Scientist: An isoleucine ringed by the binder's aromatic side chains stands out at this site on the target, a DUF3572 domain-containing protein from Alphaproteobacteria. The binder is a 66-residue minibinder.

The target sequence is MIREGKRPVGSGKDAETIGIDALSFLAGNGELLTRFLDLTGLTIEQLRTEATKPAFFVGLLDFILGHEPTLMDFANAAELDPAEVALARERLANRQSAT

The starting design is SRAKIRKLGLWYLAFKGAFELFEKQALARNPGDPKARKAIRKRFKKYFRDFRRAALKELRRILAEQ

Computed backbone of the complex, before any changes:
């Protein structure tokens, strides 16, 4: 295999940390939080319980990835390359499948 | 007012509970690693500070409607 010249762009954050960064980002943006809860059918009271499930963070990152302006705002706030957000989503989804 | 403040309180407790759980789990995955544990505590201190700040900003906004 030819060594991929992939540009290593990264914060050094693991996928779990990026997921938690995304939750923190939502906590600071009530409009986005409301849209996420409406889309997923979750109530704010269910947040702690649902956040114990791997699928929760995959859904959260999908929500962010599905809207370019939101993705760019999150990536900037968390000091991430947008590509790292997509990679984190894939890594979390793969862990969910491996269990 | 009262309904808005109650909703804000539920929001605060939900996020506080979630971040407390995540910190506990992260520390449990790093027993006997003082450097990693220090980094984890520092990261979660920022999360707690940020959402507490957001809660206070929203409370001030609600009270200013009076």
């Amino acid at each position: 295999m030819i060594r991929e010249g992939k540009r290593p762009v990264g914060s050094g954050k693991d996928a779990e940390t990026i997921g938690i960064d995304a939750l923190s980002f939502l906590a600071g943006n009530g409009e986005l939080l409301t849209r996420f809860l409406d889309l997923t059918g979750l109530t704010i009271e269910q947040l702690r319980t649902e956040a114990t499930k791997p699928a929760f963070f995959v859904g959260l990152l999908d929500f962010i990835l599905g809207h370019e302006p939101t993705l760019m705002d999150f990536a900037n706030a968390a000091e991430l390359d947008p590509a790292e957000v997509a990679l984190a989503r894939e890594r979390l989804a793969n862990r969910q499948s491996a269990t | 007012s009262r309904a808005k403040i109650r909703k804000l309180g539920l929001w605060y407790l939900a996020f506080k509970g979630a971040f407390e759980l995540f910190e506990k789990q992260a520390l449990a995955r790093n027993p006997g690693d003082p450097k990693a544990r220090k980094a984890i505590r520092k990261r979660f201190k920022k999360y707690f500070r940020d959402f507490r700040r957001a809660a206070l900003k929203e409370l001030r906004r609600i009270l200013a409607e009076q």

Colleague: That is the target's Ile20, met by the binder's Phe19 and Phe22 from helix 1 and Phe44 and Tyr47 from helix 2. Earlier in helix 1, binder residues Leu10, Trp11, Ala14 and Phe15 cover a hydrophobic patch formed by the target's Leu23, Ala27, Leu33, Ile44 and Leu47. Every structure and outcome here is computed rather than measured.

Scientist: In the first round, what's the likely effect of L10R?

Colleague: Likely a gain in binding. Leu10 rests against the target's Ile44, whereas arginine forms a salt bridge with neighbouring Glu45. Pairing with that charge seems worth more than the hydrophobic contact it replaces. L10R is carried forward in the best design so far.

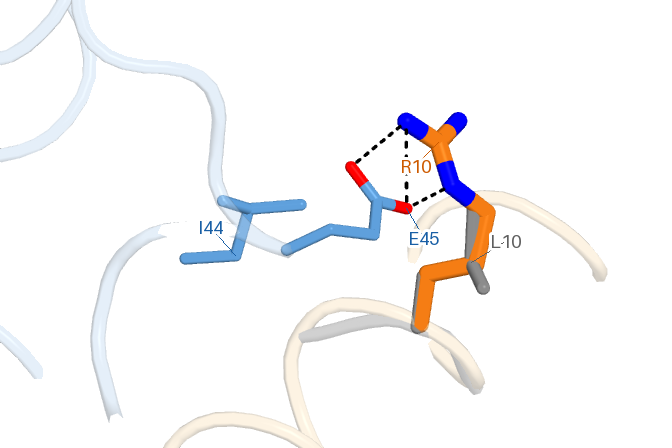
L10R beside target Ile44 and Glu45, with the old side chain gray, the new one orange and the target's residues blue. In every panel, a dashed line is a polar contact in that particular model; only those that persist from model to model count as bonds in the text.

Scientist: Is F44V a gain-of-affinity mutation?

Colleague: No, it sharply reduces predicted affinity. Phe44 reaches from helix 2 to the target's Ile20, while the shorter valine makes no lasting contact. The binder's Phe22 also leaves target Leu23, Ala51 and Phe57 for Glu16, and its Leu21 meets target Thr52, suggesting that helix 1 shifts too.

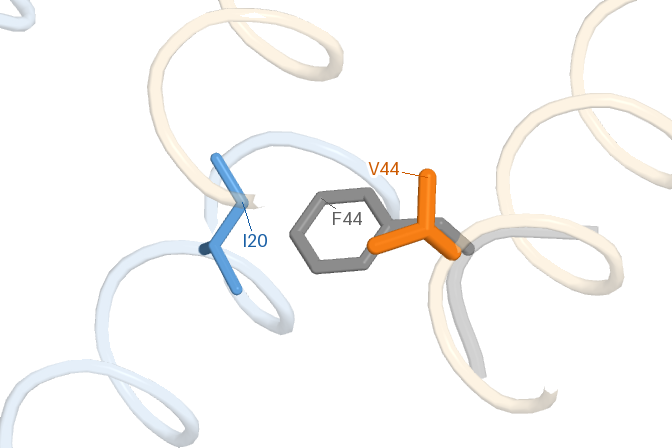
F44V shown with the target's Ile20.

Scientist: How does F19H look for binding?

Colleague: Very poor; modelled binding deteriorates greatly. Phe19 lies across the target's Ile20, Leu23 and Ser24, and with histidine the binder cannot be placed reliably. A polar ring is probably costly to bury on this largely hydrophobic surface.

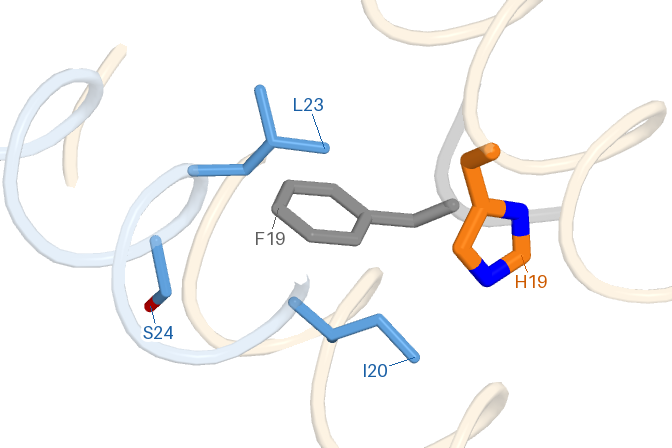
F19H among target Ile20, Leu23 and Ser24.

Scientist: What's the likely effect of R10K?

Colleague: Likely no real change. Lysine makes the same salt bridge to the target's Glu45, which suggests that the positive charge matters more than the group carrying it. The best design so far keeps Arg10.

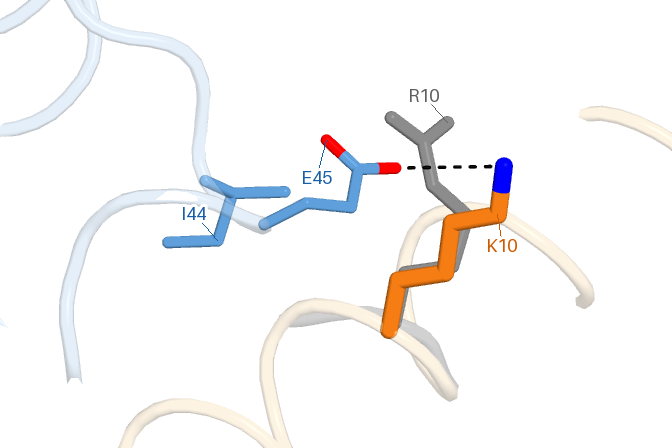
R10K next to target Ile44 and Glu45.

Scientist: Does F22Y raise affinity?

Colleague: No, predicted affinity falls. Phe22 sits among the target's Ile20, Leu23, Ala51 and Phe57. Tyrosine loses Leu23 but hydrogen-bonds to the target backbone at Ala51 and Thr52, while the binder's Arg10 settles against target Glu45. The new bonds may not repay the cost of fitting a hydroxyl into this nonpolar pocket.

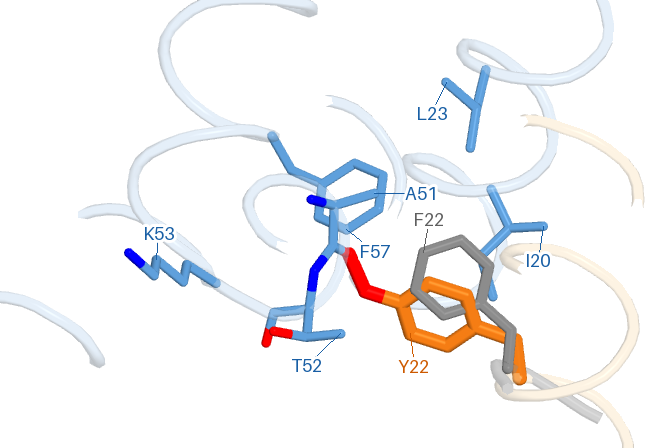
F22Y with target Ile20, Leu23, Ala51, Thr52 and Phe57.

Scientist: How does Y47F look?

Colleague: Binding is predicted to be far weaker. Tyr47 lies against the target's Ile20, Asp21 and Ser24 and hydrogen-bonds to Asp21. Phenylalanine lacks only the hydroxyl, yet no dependable bound arrangement emerges, so that bond probably helps position the ring.

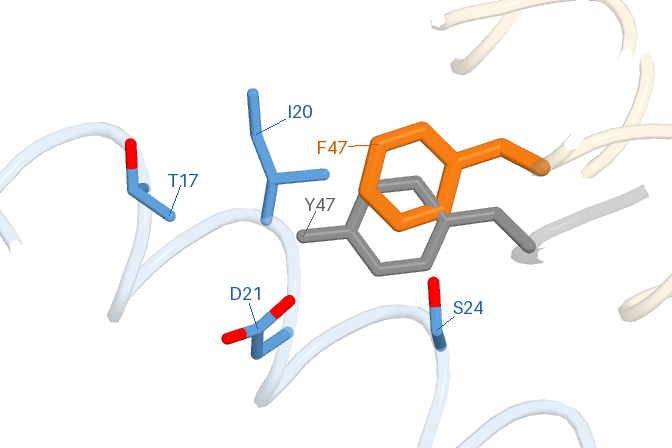
Y47F facing target Thr17, Ile20, Asp21 and Ser24.

Scientist: What should we expect from W11G?

Colleague: A large predicted loss in binding. In the best design so far, Trp11 spans the target's Ala27, Leu33 and Ile44. Glycine only grazes Ile44, leaving hydrophobic surface uncovered, and may loosen the helix as well. A new contact between binder Ala18 and target Arg48 does not compensate.

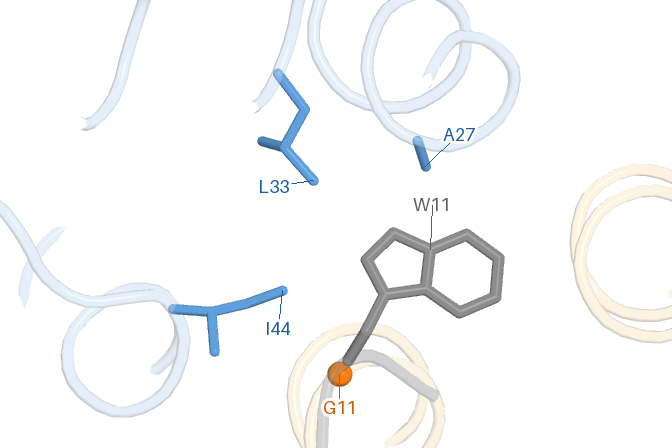
W11G beside target Ala27, Leu33 and Ile44.

Scientist: Is G17Q a gain-of-affinity mutation?

Colleague: No, computed affinity drops steeply. Gly17 just brushes the target's Arg48, and glutamine leaves the binder's placement uncertain. There may be too little room for a long side chain, though so faint a contact doesn't establish the cause.

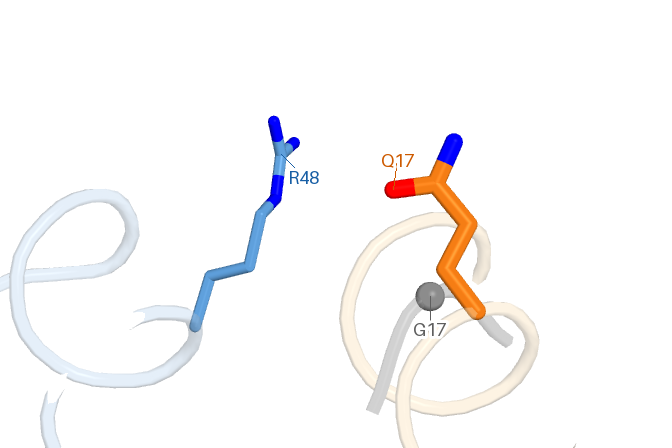
G17Q near the target's Arg48.

Scientist: How does A18E look for binding?

Colleague: Very poor, with a large predicted loss. Ala18 lightly touches the target's Leu23 and Arg48, and glutamate yields no convincing complex. The nearby arginine might seem a good partner, but the larger, charged side chain probably has to squeeze against hydrophobic surface.

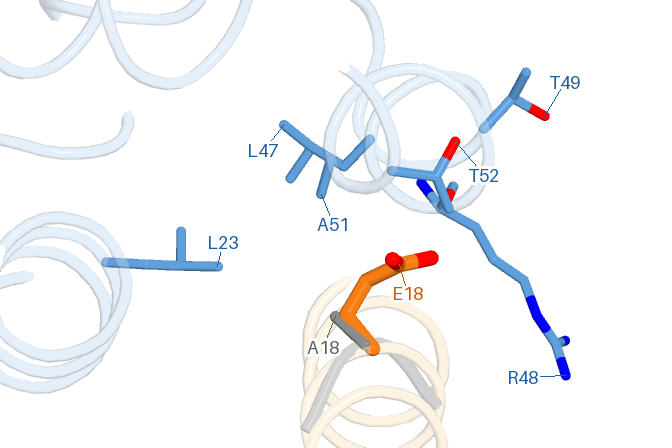
A18E with target Leu23, Leu47, Arg48 and Ala51.

Scientist: What's the likely effect of L21P?

Colleague: Likely a severe loss in binding. Leu21 leans on the target's Arg48, and the proline variant has no well-defined position on the target. Proline lacks the backbone amide hydrogen that a helix relies on, so it may distort helix 1, which carries much of the interface.

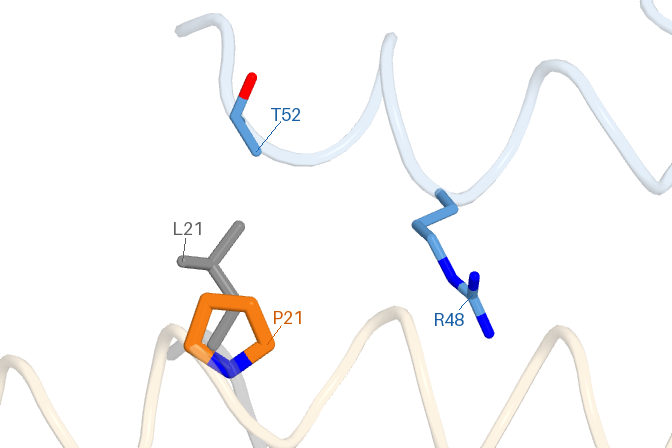
L21P alongside target Arg48 and Thr52.

Scientist: Does Y47K improve affinity?

Colleague: No, it greatly reduces predicted affinity. Lysine could in principle pair with the target's Asp21, but no reliable complex is modelled. A flexible charged chain apparently cannot stand in for a ring that covers target Ile20 and Ser24 while presenting a hydroxyl to Asp21.

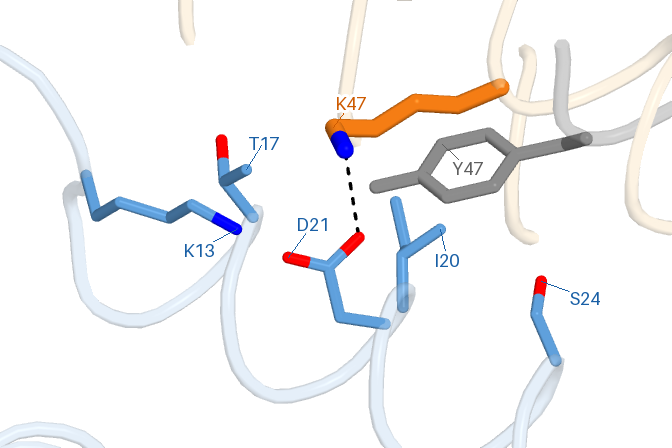
Y47K with target Lys13, Thr17, Ile20, Asp21 and Ser24.

Scientist: How does F22L look for binding?

Colleague: Promising: predicted binding improves. Leucine keeps the target's Ile20, Ala51 and Phe57 and gives up Leu23. Tyrosine loses Leu23 too, so that contact can't explain their opposite outcomes. A smaller, wholly nonpolar side chain may simply fit more comfortably. F22L joins L10R in the best design so far.

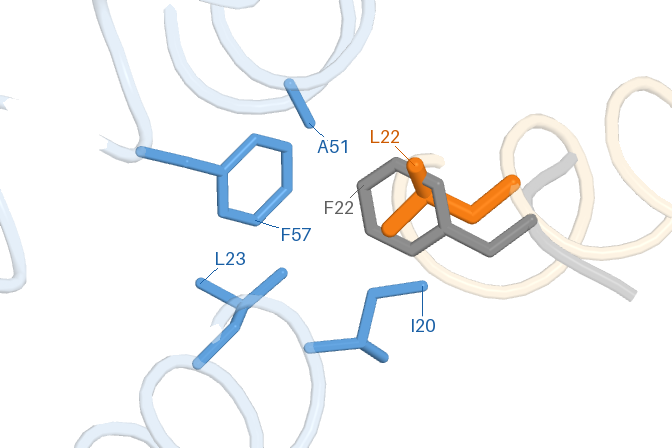
F22L among target Ile20, Leu23, Ala51 and Phe57.

Scientist: What is F15W likely to do?

Colleague: It is expected to weaken binding. Phe15 nestles among the target's Leu23, Ala27, Leu33 and Leu47, and tryptophan keeps them all and adds Ile44. Meanwhile, target Leu47 trades its contact with binder Ala14 for one with Ala18. The bulkier ring may be nudging the helix out of its preferred seat.

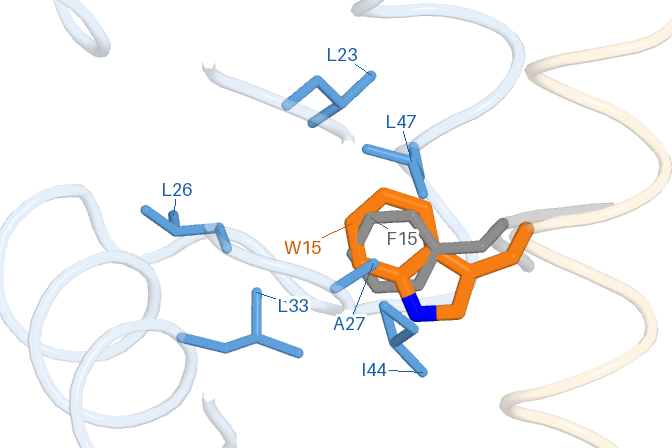
F15W surrounded by target Leu23, Ala27, Leu33, Ile44 and Leu47.

Scientist: Is A18Q a gain-of-affinity mutation?

Colleague: No, modelled affinity is much lower. Alanine now skims the target's Leu23, Leu47, Arg48 and Ala51; glutamine presses on them and hydrogen-bonds to the Leu47 backbone. But binder Ala14, Phe19 and Leu21 lose target Leu47, Ile20 and Arg48, respectively. Together with A18E, this suggests that a long side chain here wedges the surfaces apart.

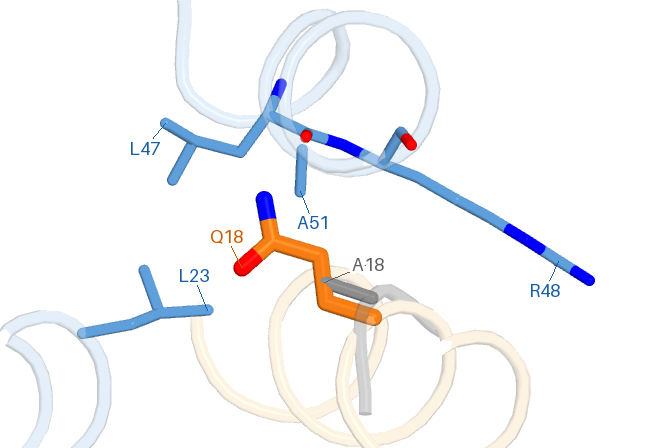
A18Q against target Leu23, Leu47, Arg48 and Ala51.

Scientist: How does Y47V look?

Colleague: Poor; predicted binding deteriorates. Valine cannot hydrogen-bond to the target's Asp21 and hardly reaches Ile20 and Ser24. Binder Phe19 also loses target Ile20, while binder Gln25 gains a hydrogen bond to the target's Thr52 backbone. The contacts don't explain why valine costs less than phenylalanine.

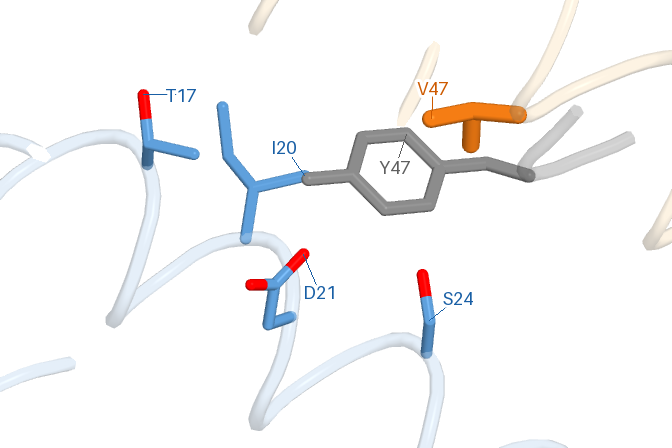
Y47V opposite target Thr17, Ile20, Asp21 and Ser24.

Scientist: What's the likely effect of Y47N?

Colleague: A large loss in computed binding. Asparagine hydrogen-bonds to the target's Ser24 but gives up tyrosine's contacts with Ile20 and Asp21. A short polar group seems unable to replace tyrosine's combination of reach and packing.

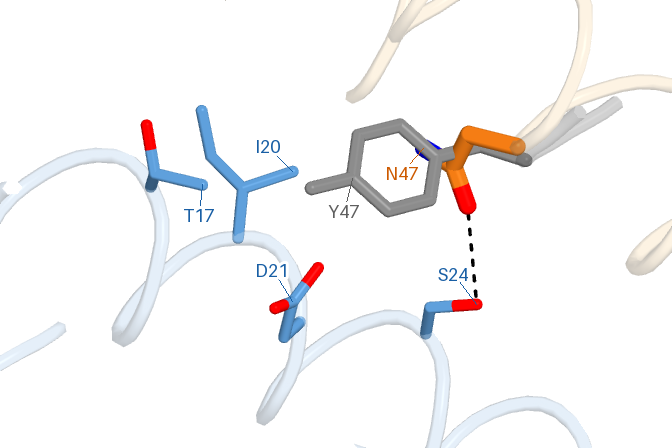
Y47N near target Thr17, Ile20, Asp21 and Ser24.

Scientist: Does F51L raise affinity?

Colleague: Yes, predicted affinity improves. Phe51, on helix 2, rests on the target's Ala27, which leucine scarcely reaches, and binder Trp11 loses target Leu33. These contacts don't account for the gain, though a smaller side chain might ease crowding nearby. F51L is carried forward with L10R and F22L.

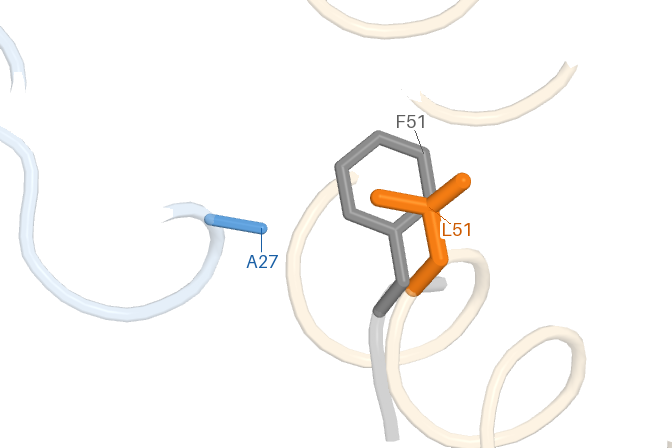
F51L beside the target's Ala27.

Scientist: How does A14E look for binding?

Colleague: Unremarkable, with predicted binding about the same. Ala14 touches the target's Ile44. Glutamate adds target Glu45 and Leu47 and a hydrogen bond to the Arg48 backbone, while binder Leu21 loses target Thr52. Placing one acid beside another may offset the additions. Ala14 stays.

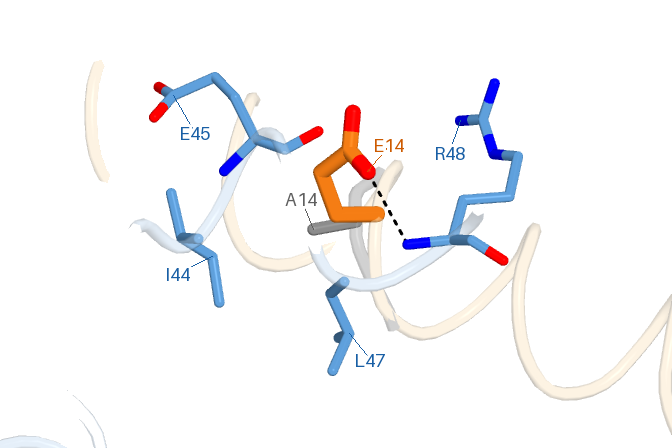
A14E with target Ile44, Glu45, Leu47 and Arg48.

Scientist: Which design comes out best overall?

Colleague: L10R/F22L/F51L, which is predicted to bind far better than the start and has a confidently modelled interface.

Its sequence is SRAKIRKLGRWYLAFKGAFELLEKQALARNPGDPKARKAIRKRFKKYFRDLRRAALKELRRILAEQ

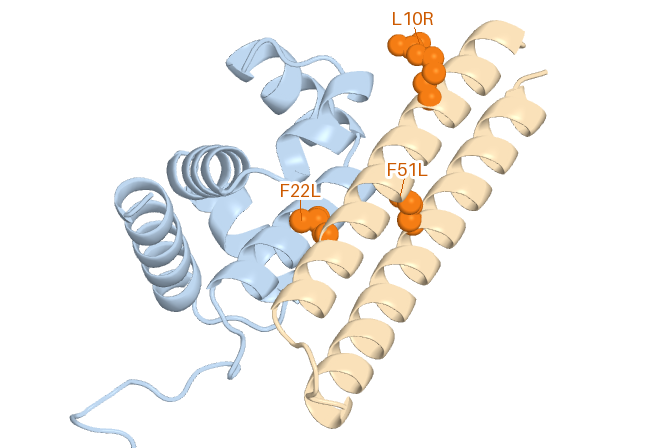
The whole final complex, with the target pale blue, the binder pale orange and the L10R/F22L/F51L side chains as orange spheres.

Scientist: So what does this target want from a binder?

Colleague: The predictions favor a hydrophobic core with well-placed polar partners. On helix 1, Trp11, Phe15 and Phe19 cover the target's surface from Ile44 across Leu23 to Ile20. On helix 2, Phe44 reaches target Ile20, and Tyr47 combines packing with a hydrogen bond to target Asp21; every replacement tried for that tyrosine fares worse.

They also favor a positive charge at binder position 10, arginine or lysine, opposite the target's Glu45. Leucine is preferred to phenylalanine at binder positions 22 and 51, positions 17 and 18 do best left small, and position 14 tolerates glutamate.

They disfavor stripping the large rings from binder positions 11 and 44, enlarging Phe15, adding polarity at 19 or 22, and putting proline at 21. Extra contacts alone are a poor guide, since a side chain that touches more of the target can cost its neighbours their own contacts.